Side-chain substitutions in a minibinder against a dinitrogenase iron-molybdenum cofactor biosynthesis protein

The target is a dinitrogenase iron-molybdenum cofactor biosynthesis protein from a Thermoplasmatales archaeon.

Target sequence: MHHQEMSQMWNSHGEIVGGDRMKVLITADGEDLEAKVDVKFGRAPYFLIVDTDNLSFEAMKNEAANEFGGAGVKAAQSVINKGVEAVITGNIGPNAYQVLRRAGIRIFKAGGKKVREAIEDLKNNELEEIVSPGPRGMFK

Starting binder sequence: SITAYMIDETSDRIDKLQIEQIDLEQNGGSARGRRRLREVNRLIRGLERFAEFLWHLYAALEAAEAQQ

Predicted starting complex, target first:
Amino acid sequence: MHHQEMSQMWNSHGEIVGGDRMKVLITADGEDLEAKVDVKFGRAPYFLIVDTDNLSFEAMKNEAANEFGGAGVKAAQSVINKGVEAVITGNIGPNAYQVLRRAGIRIFKAGGKKVREAIEDLKNNELEEIVSPGPRGMFK
Amino acid sequence: SITAYMIDETSDRIDKLQIEQIDLEQNGGSARGRRRLREVNRLIRGLERFAEFLWHLYAALEAAEAQQ
């Protein structure tokens, strides 16, 4: 069992134990680590995909942000296709939450923080985990 | 506002159909599954057009209220 500890990202208390290499997606208002975590999941303008080990990252536009409806699920599906282990975001609606959780992706709340700070807080187990969906609405 | 409520309801309906679409694309190789997928795609397109109308209506109503 403990020989798998290096591949195990979370302990029995939900804390990061082998966090040297984790691929996380952050919903952001800009294209680099000095941007802020966006307060919305589905309509955030950018996704930053970050390796927590060395902070290398790829920035991309969230194409779902332009949808008149259904942005949440489209964004969630896009996130799943990137193969990330966790998401750092602001608020998230119930349908997007369901899709991410079905895929085993954990979701952490850091809306308004700098992306760099949110990543450090995640590695230190200092971010609140979103464990139930927020309300529906235009603000998600 | 009632328009915002309708936007939220329409978006929720699109989301749920998209979840069904995901499931059908993974598991829907039968003729019945392919037929339902075509129906789901049509429903999503119609609801997306309705959502676009609702957003334009919402913007117009907000602009009209700002002028009062």
């Amino acid at each position: 069992m403990h020989h798998q500890e290096m591949s195990q990202m979370w302990n029995s208390h939900g804390e990061i134990v082998g966090g040297d290499r984790m691929k996380v997606l952050i919903t952001a208002d800009g294209e680099d680590l000095e941007a802020k975590v966006d307060v919305k999941f589905g309509r955030a303008p950018y996704f930053l995909i970050v390796d927590t080990d060395n902070l290398s990252f790829e920035a991309m536009k969230n194409e779902a942000a332009n949808e008149f409806g259904g942005a949440g699920v489209k964004a969630a599906q896009s996130v799943i296709n990137k193969g990330v282990e966790a998401v750092i975001t602001g608020n998230i609606g119930p349908n997007a939450y369901q899709v991410l959780r079905r895929a085993g992706i954990r979701i952490f709340k850091a809306g308004g923080k700098k992306v760099r700070e949110a990543i450090e807080d995640l590695k230190n187990n200092e971010l609140e985990e979103i464990v139930s969906p927020g309300p529906r609405g235009m603000f998600k | 506002s009632i328009t915002a409520y309708m936007i939220d309801e329409t978006s929720d309906r699109i989301d749920k159909l998209q979840i069904e679409q995901i499931d059908l694309e993974q598991n829907g190789g039968s003729a019945r599954g392919r037929r339902r997928l075509r129906e789901v795609n049509r429903l999503i397109r119609g609801l997306e057009r309705f959502a676009e109308f609702l957003w334009h209506l919402y913007a117009a109503l907000e602009a009209a209220e700002a002028q009062q």

Every structure and every statement about binding here comes from computation, and none from measurement.

D15I+I19M alters the first helix of the starting binder, which serves as the reference. Binder Asp15 hydrogen-bonds to target Asn95 and the backbone of target Val73, while binder Ile19 rests against target Val73 and Val99. The computed result is much weaker binding. The mutant cannot be placed reliably on the target. An isoleucine side chain cannot form the bonds of Asp15, which may contribute, but the two substitutions are not tested apart.

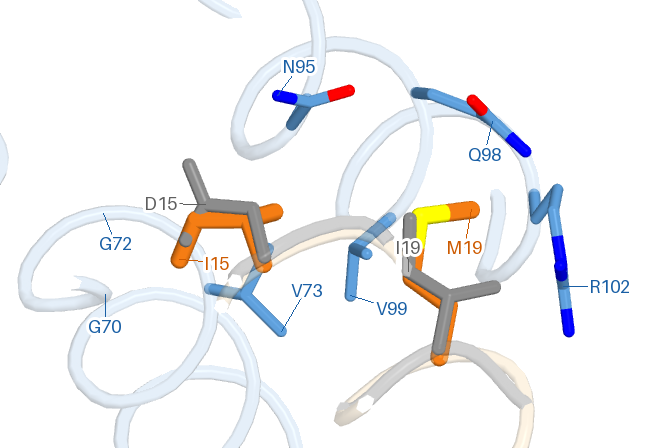
D15I+I19M laid onto the reference pose near target Val73, Asn95 and Val99, with old side chains gray, new ones orange and target residues blue. The close-ups each come from a single predicted structure, whose polar contacts are dashed; a bond that most other predictions lack is treated as absent in the text.

In D8L+A51H, the binder gives up Asp8, which touches target Gly137 and bonds to the backbone of target Met138, and Ala51, which lies against target Phe68. Predicted affinity would seem to be far lower. No dependable pose emerges, and either the lost polar group or the added bulk could be responsible.

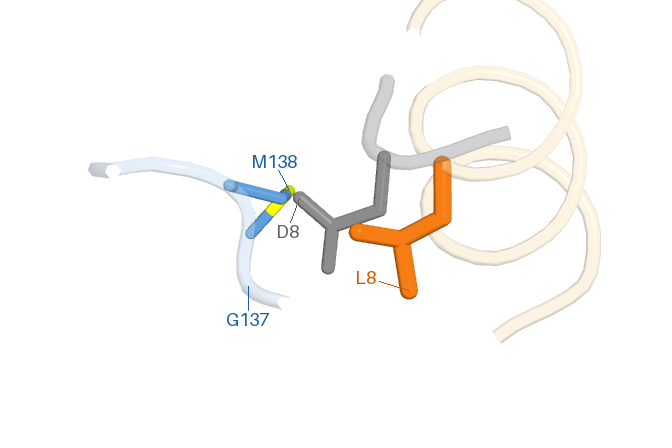
D8L with target Gly137 and Met138.

E9L+D12G replaces two binder acids that form salt bridges with target Arg136; Asp12 also hydrogen-bonds to target Asn95. This mutant is modelled to engage the target much less tightly than the reference, and its position is uncertain. Removing both charges beside the arginine is a plausible cause, and glycine may also loosen the helix.

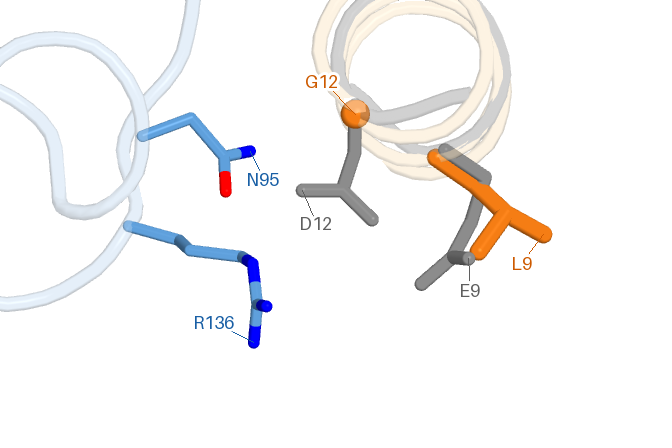
E9L+D12G with target Asn95 and Arg136.

E52L changes a glutamate on the binder's second helix that leans on target Phe68. The prediction registers a steep drop in affinity. Leucine still meets Phe68, and binder Ala4 and Ile7 gain contact with target Phe139, but binder Asp15 loses its bond to the target Val73 backbone. The binder may have shifted, although the local contacts do not explain so large an effect.

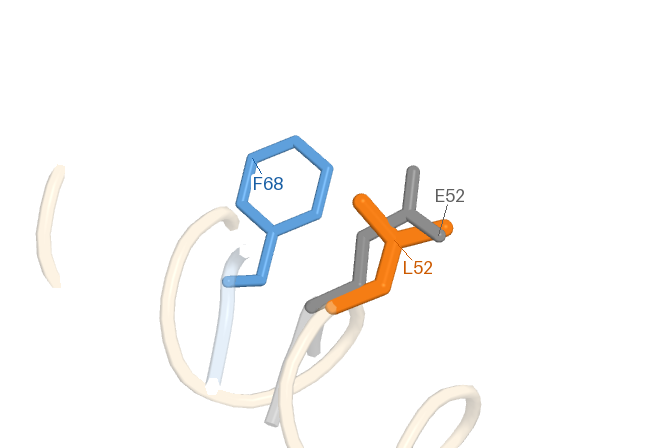
E52L with target Phe68.

E48A removes a binder carboxylate that pairs with target Lys74 but also sits close to the like charge of target Glu67. The substitution leaves predicted binding about as it is. Alanine only grazes target Phe68. The lost attraction and the relieved repulsion may roughly cancel.

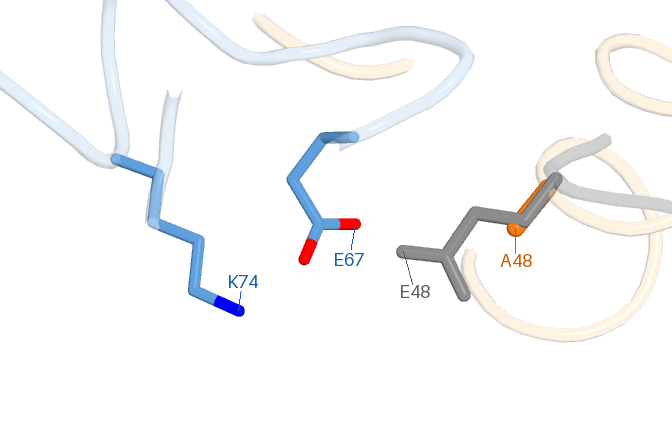
E48A with target Glu67 and Lys74.

E9L+D12Q returns to the binder acids that flank target Arg136, one of which also bonds to target Asn95. The mutant's computed affinity falls sharply, and no reliable pose is found. Glutamine can hydrogen-bond and suits a helix, so glycine alone is unlikely to explain the earlier result. Both mutants carry Leu9 and lack both charges.

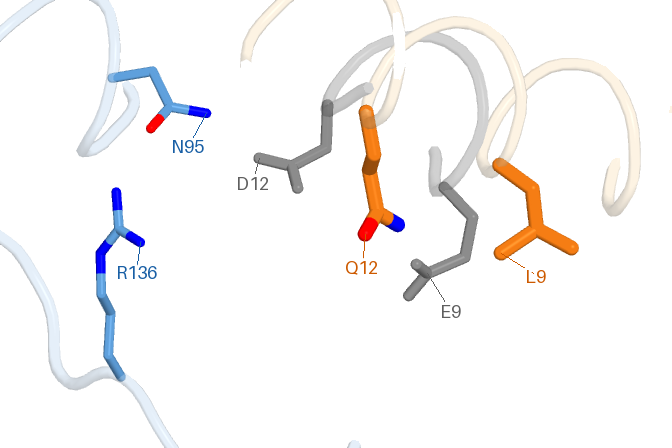
E9L+D12Q with target Asn95 and Arg136.

W55Y exchanges a tryptophan in the binder's second helix that contacts target Phe68 and Met138 and hydrogen-bonds to the Phe68 backbone. The calculation gives weaker binding. Tyrosine stays against Phe68 and bonds to target Arg43, but lets go of Met138 and the Phe68 backbone, and binder Asp15 again loses its bond to target Val73. The larger indole seems better able to span the two target loops.

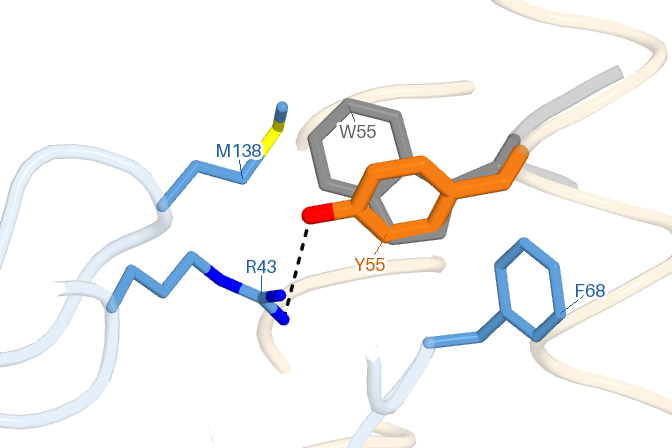
W55Y with target Arg43, Phe68 and Met138.

S11D+E48Q changes binder Ser11, which bonds to the backbone of target Gly70, and binder Glu48, which lies between target Glu67 and Lys74. Affinity would appear to be higher in the model, and this mutant becomes the reference. Asp11 keeps the Gly70 bond, while Gln48 bonds to Glu67 and to the backbone of target Gly69, against which it also rests. A neutral amide plausibly turns a repulsion into a hydrogen bond, though the gain cannot be assigned to either substitution alone.

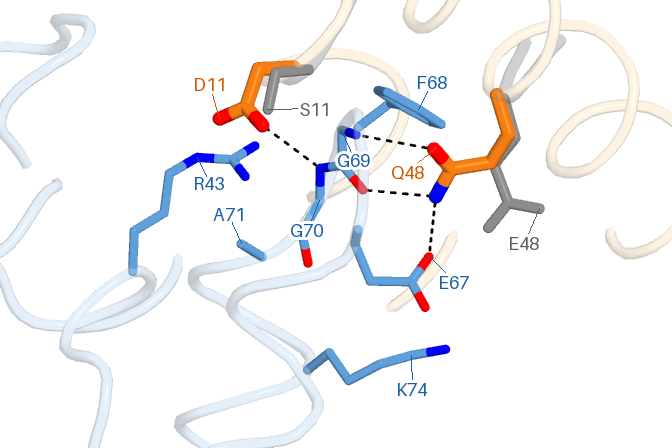
S11D+E48Q with target Glu67, Gly69, Gly70 and Lys74.

I19F+I22V alters binder Ile19, which in the new reference touches target Val73, Asn95 and Val99, and binder Ile22, which touches target Gln77. The binder bearing this pair is predicted to hold the target far less tightly, and it has no trustworthy pose. Phenylalanine may be too large for its site, or valine too short for its own.

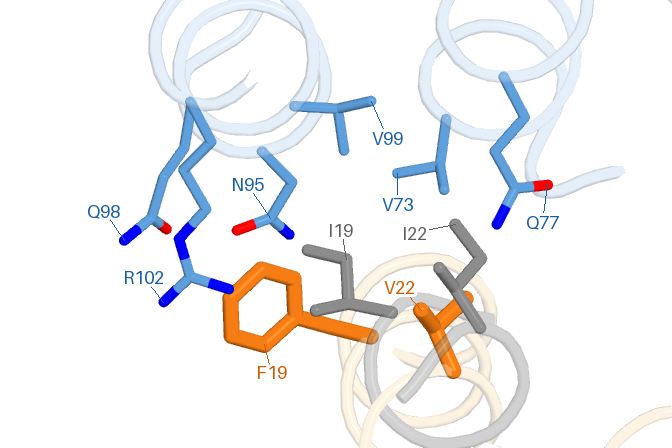
I19F+I22V with target Val73, Gln77, Asn95 and Val99.

D12N+A51L replaces binder Asp12, the partner of target Asn95 and Arg136, and binder Ala51, next to target Phe68. The model signals a large loss of affinity. Asn12 keeps the Asn95 bond without the salt bridge, and Leu51 still touches Phe68. Elsewhere, binder Asp8 leaves target Gly137, binder Ile14 leaves target Gly70, and binder Asp15 loses its bond to target Val73. Such scattered losses suggest a change in seating, which either substitution could cause.

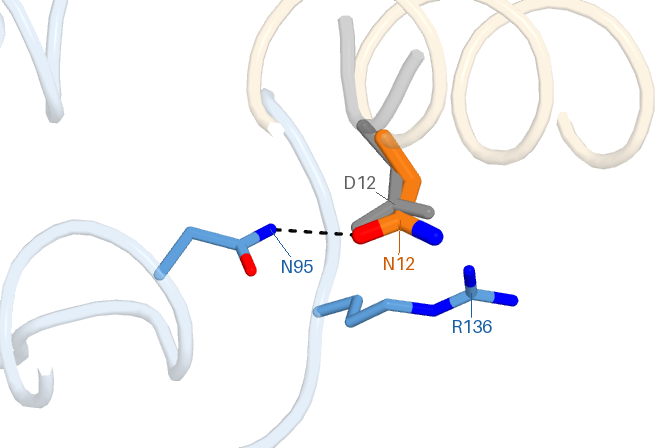
D12N with target Asn95 and Arg136.

D15E lengthens the binder acid that bonds to target Asn95 and the target Val73 backbone. The substitution strengthens predicted binding and is carried into the reference. Glu15 keeps those bonds, adds one to the backbone of target Gly72 and touches target Gly70, whose backbone now also bonds to binder Gln18. Gly72 and Val73 lie at the start of a helix, where backbone NH groups are typically free, so the extra methylene probably helps the carboxylate cap them.

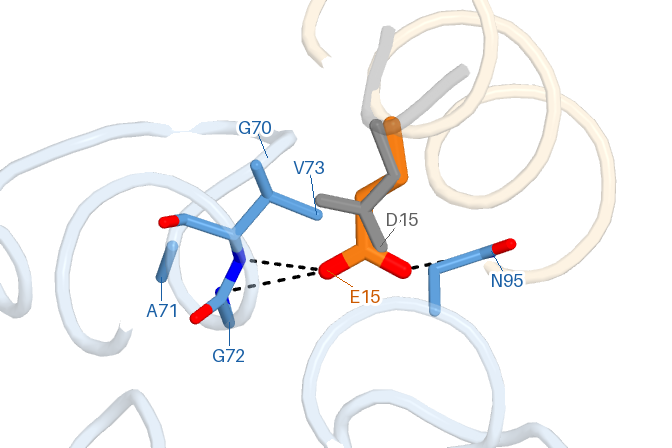
D15E with target Gly70, Gly72, Val73 and Asn95.

A51M+E52F enlarges two binder residues that contact target Phe68. The mutant's predicted affinity is roughly maintained, and the reference stands. Both new side chains meet Phe68, and Met51 also reaches target Gly69, while binder Ile14 loses contact with target Gly70. Evidently neither a small residue at 51 nor an acid at 52 is strictly needed, but this extra nonpolar surface brings no clear benefit.

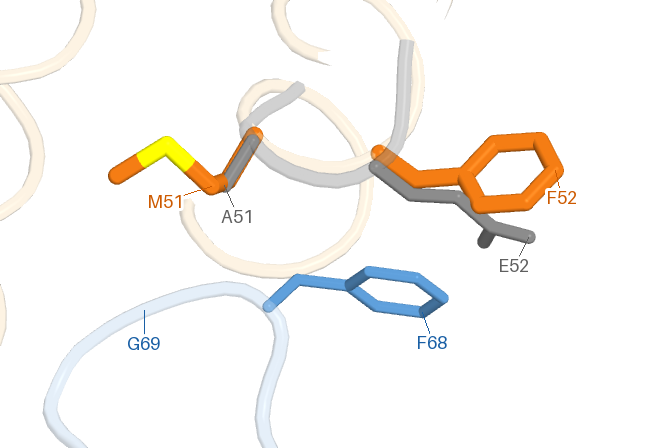
A51M+E52F with target Phe68 and Gly69.

D23E extends the binder acid paired with target Arg102. Computed binding is essentially unaltered. Glu23 retains the salt bridge, presumably because the flexible arginine accommodates either length.

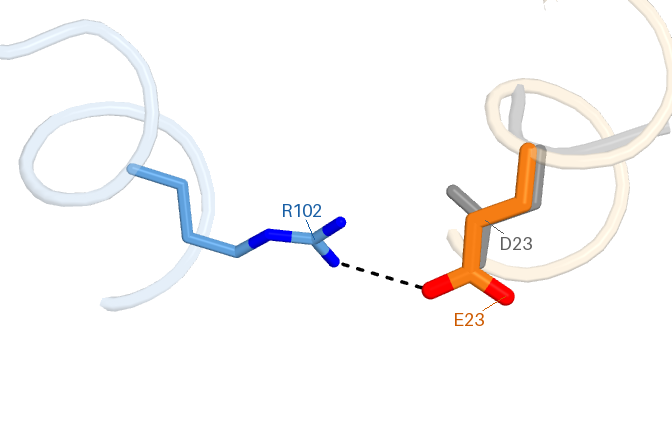
D23E with target Arg102.

D8T+D12Q replaces binder Asp8, which meets target Gly137 and Met138, and binder Asp12, which meets target Asn95 and Arg136. This would seem to leave predicted affinity about where it was. Thr8 touches Arg136 in place of the former partners, and Gln12 keeps only the Asn95 bond. A charge at 12 is therefore dispensable here. The contrast with E9L+D12Q suggests that binder Glu9 matters, although the reference has also changed since that mutant.

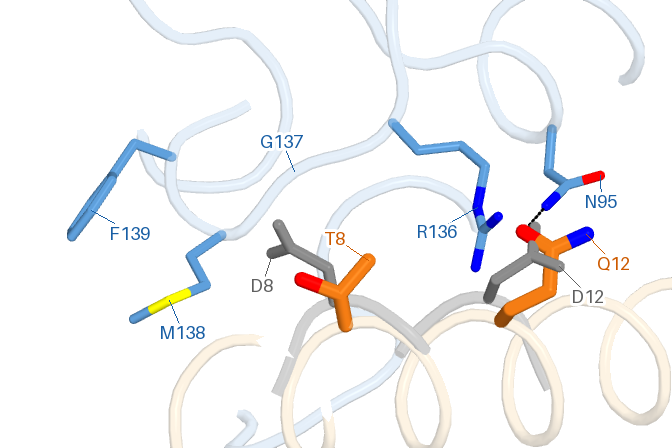
D8T+D12Q with target Asn95, Arg136, Gly137 and Met138.

Q18W substitutes binder Gln18, which bonds to the target Gly70 backbone and lies against Gly70 and target Val73. In the model, the mutant engages the target much less tightly than the reference. Tryptophan touches more of the target, adding Glu67 and Lys74, but the backbone bond is gone. A bulky ring among charged side chains is probably a poor trade for a well-placed amide.

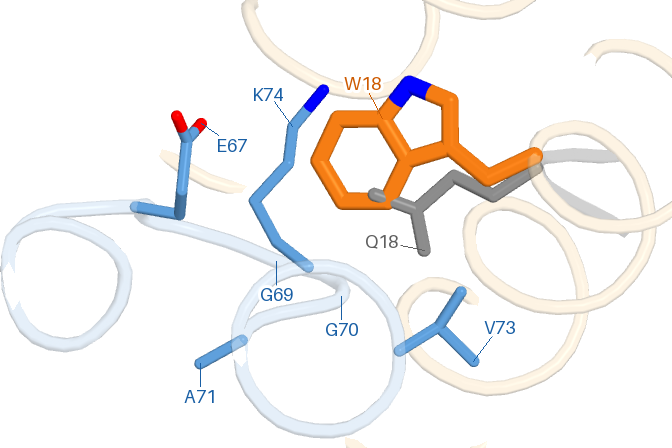
Q18W with target Glu67, Gly70, Val73 and Lys74.

I19D changes only the binder isoleucine set against target Val73, Asn95 and Val99. Predicted affinity is sharply down, and the binder can no longer be positioned with confidence. A carboxylate pressed against the valines would probably shed water without compensation. The methionine and phenylalanine mutants also lost their poses, so shape may matter too, though each carried a second substitution.

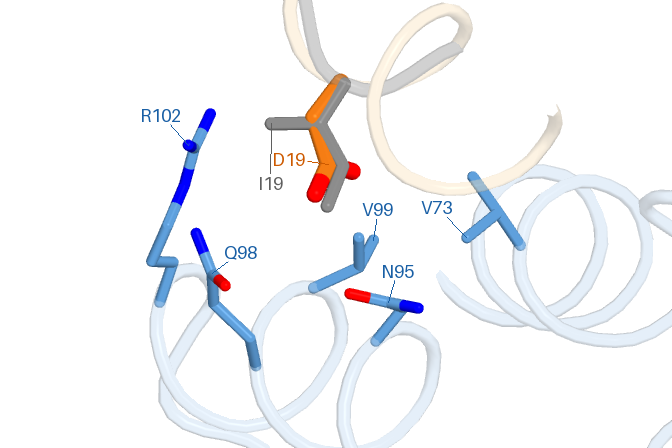
I19D laid onto the reference pose near target Val73, Asn95 and Val99.

E15T+E52N alters binder Glu15, which bonds to target Gly72, Val73 and Asn95, and binder Glu52, beside target Phe68. The pair greatly weakens computed binding. Asn52 still touches Phe68 and Thr15 still bonds to Asn95, but the backbone bonds from 15 vanish. Binder Asp12, Ile14 and Ile19 lose their links to target Asn95, Gly70 and Val99 respectively, while binder Ile7 meets target Phe139. Threonine is probably too short to cap the helix, but E52L shows that a change at 52 can be costly by itself.

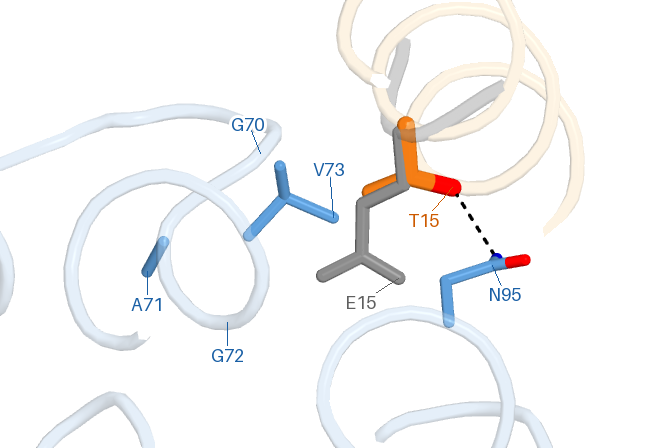
E15T with target Gly70, Gly72, Val73 and Asn95.

D12E lengthens the binder acid between target Asn95 and Arg136. The mutant's predicted affinity holds about steady, and the substitution is not kept. Glu12 preserves both interactions, and binder Lys16 gains a bond to Asn95, while binder Glu15 loses its bonds to the target Gly72 and Val73 backbone. The changes may offset each other, so those backbone bonds cannot by themselves account for every outcome.

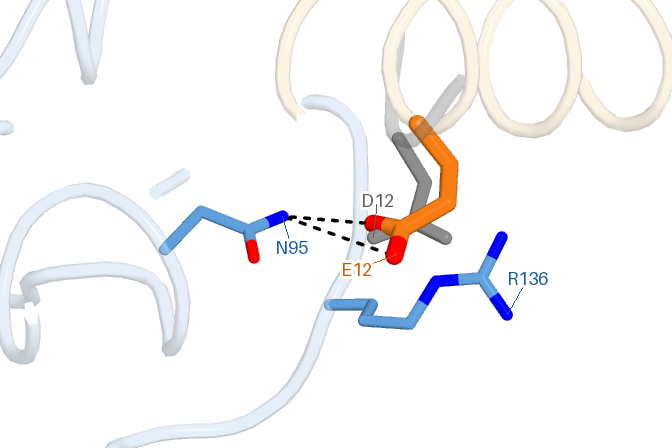
D12E with target Asn95 and Arg136.

The best design overall is S11D+D15E+E48Q. It has a confidently modelled interface and is predicted to bind far better than the starting binder.

Final binder sequence: SITAYMIDETDDRIEKLQIEQIDLEQNGGSARGRRRLREVNRLIRGLQRFAEFLWHLYAALEAAEAQQ

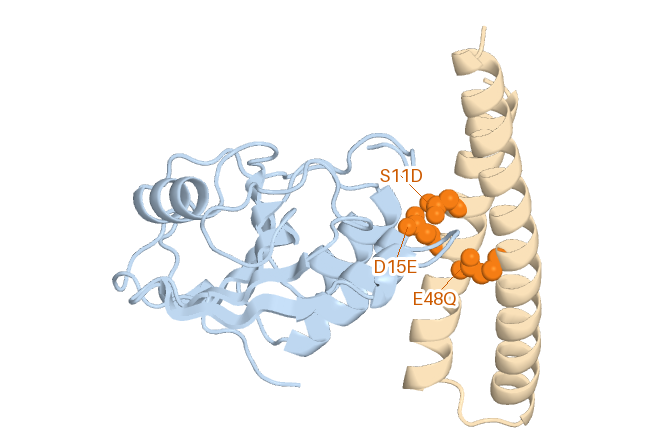
The whole final complex, with the target pale blue, the binder pale orange and the side chains that differ from the start as orange spheres.

The predictions favor a binder that offers polar groups to the target's glycine-rich backbone and fitted nonpolar side chains nearby. On the binder's first helix, they prefer glutamate at 15 for target Gly72, Val73 and Asn95, glutamine at 18 for target Gly70, and isoleucine at 19 for target Val73 and Val99. On the second, they prefer tryptophan at 55 to span target Phe68 and Met138. Aspartate at binder position 11 and glutamine at 48 are favored as a pair, facing the target loop from Glu67 to Gly70.

Target Arg136 appears to want at least one acid from binder positions 9 and 12, and target Arg102 accepts either acid at 23. The predictions argue against a charge at binder position 19, tryptophan at 18, tyrosine at 55 and a lone leucine substitution at 52. Added bulk beside target Phe68 is at best neutral, and touching more of the target does not in itself raise predicted affinity.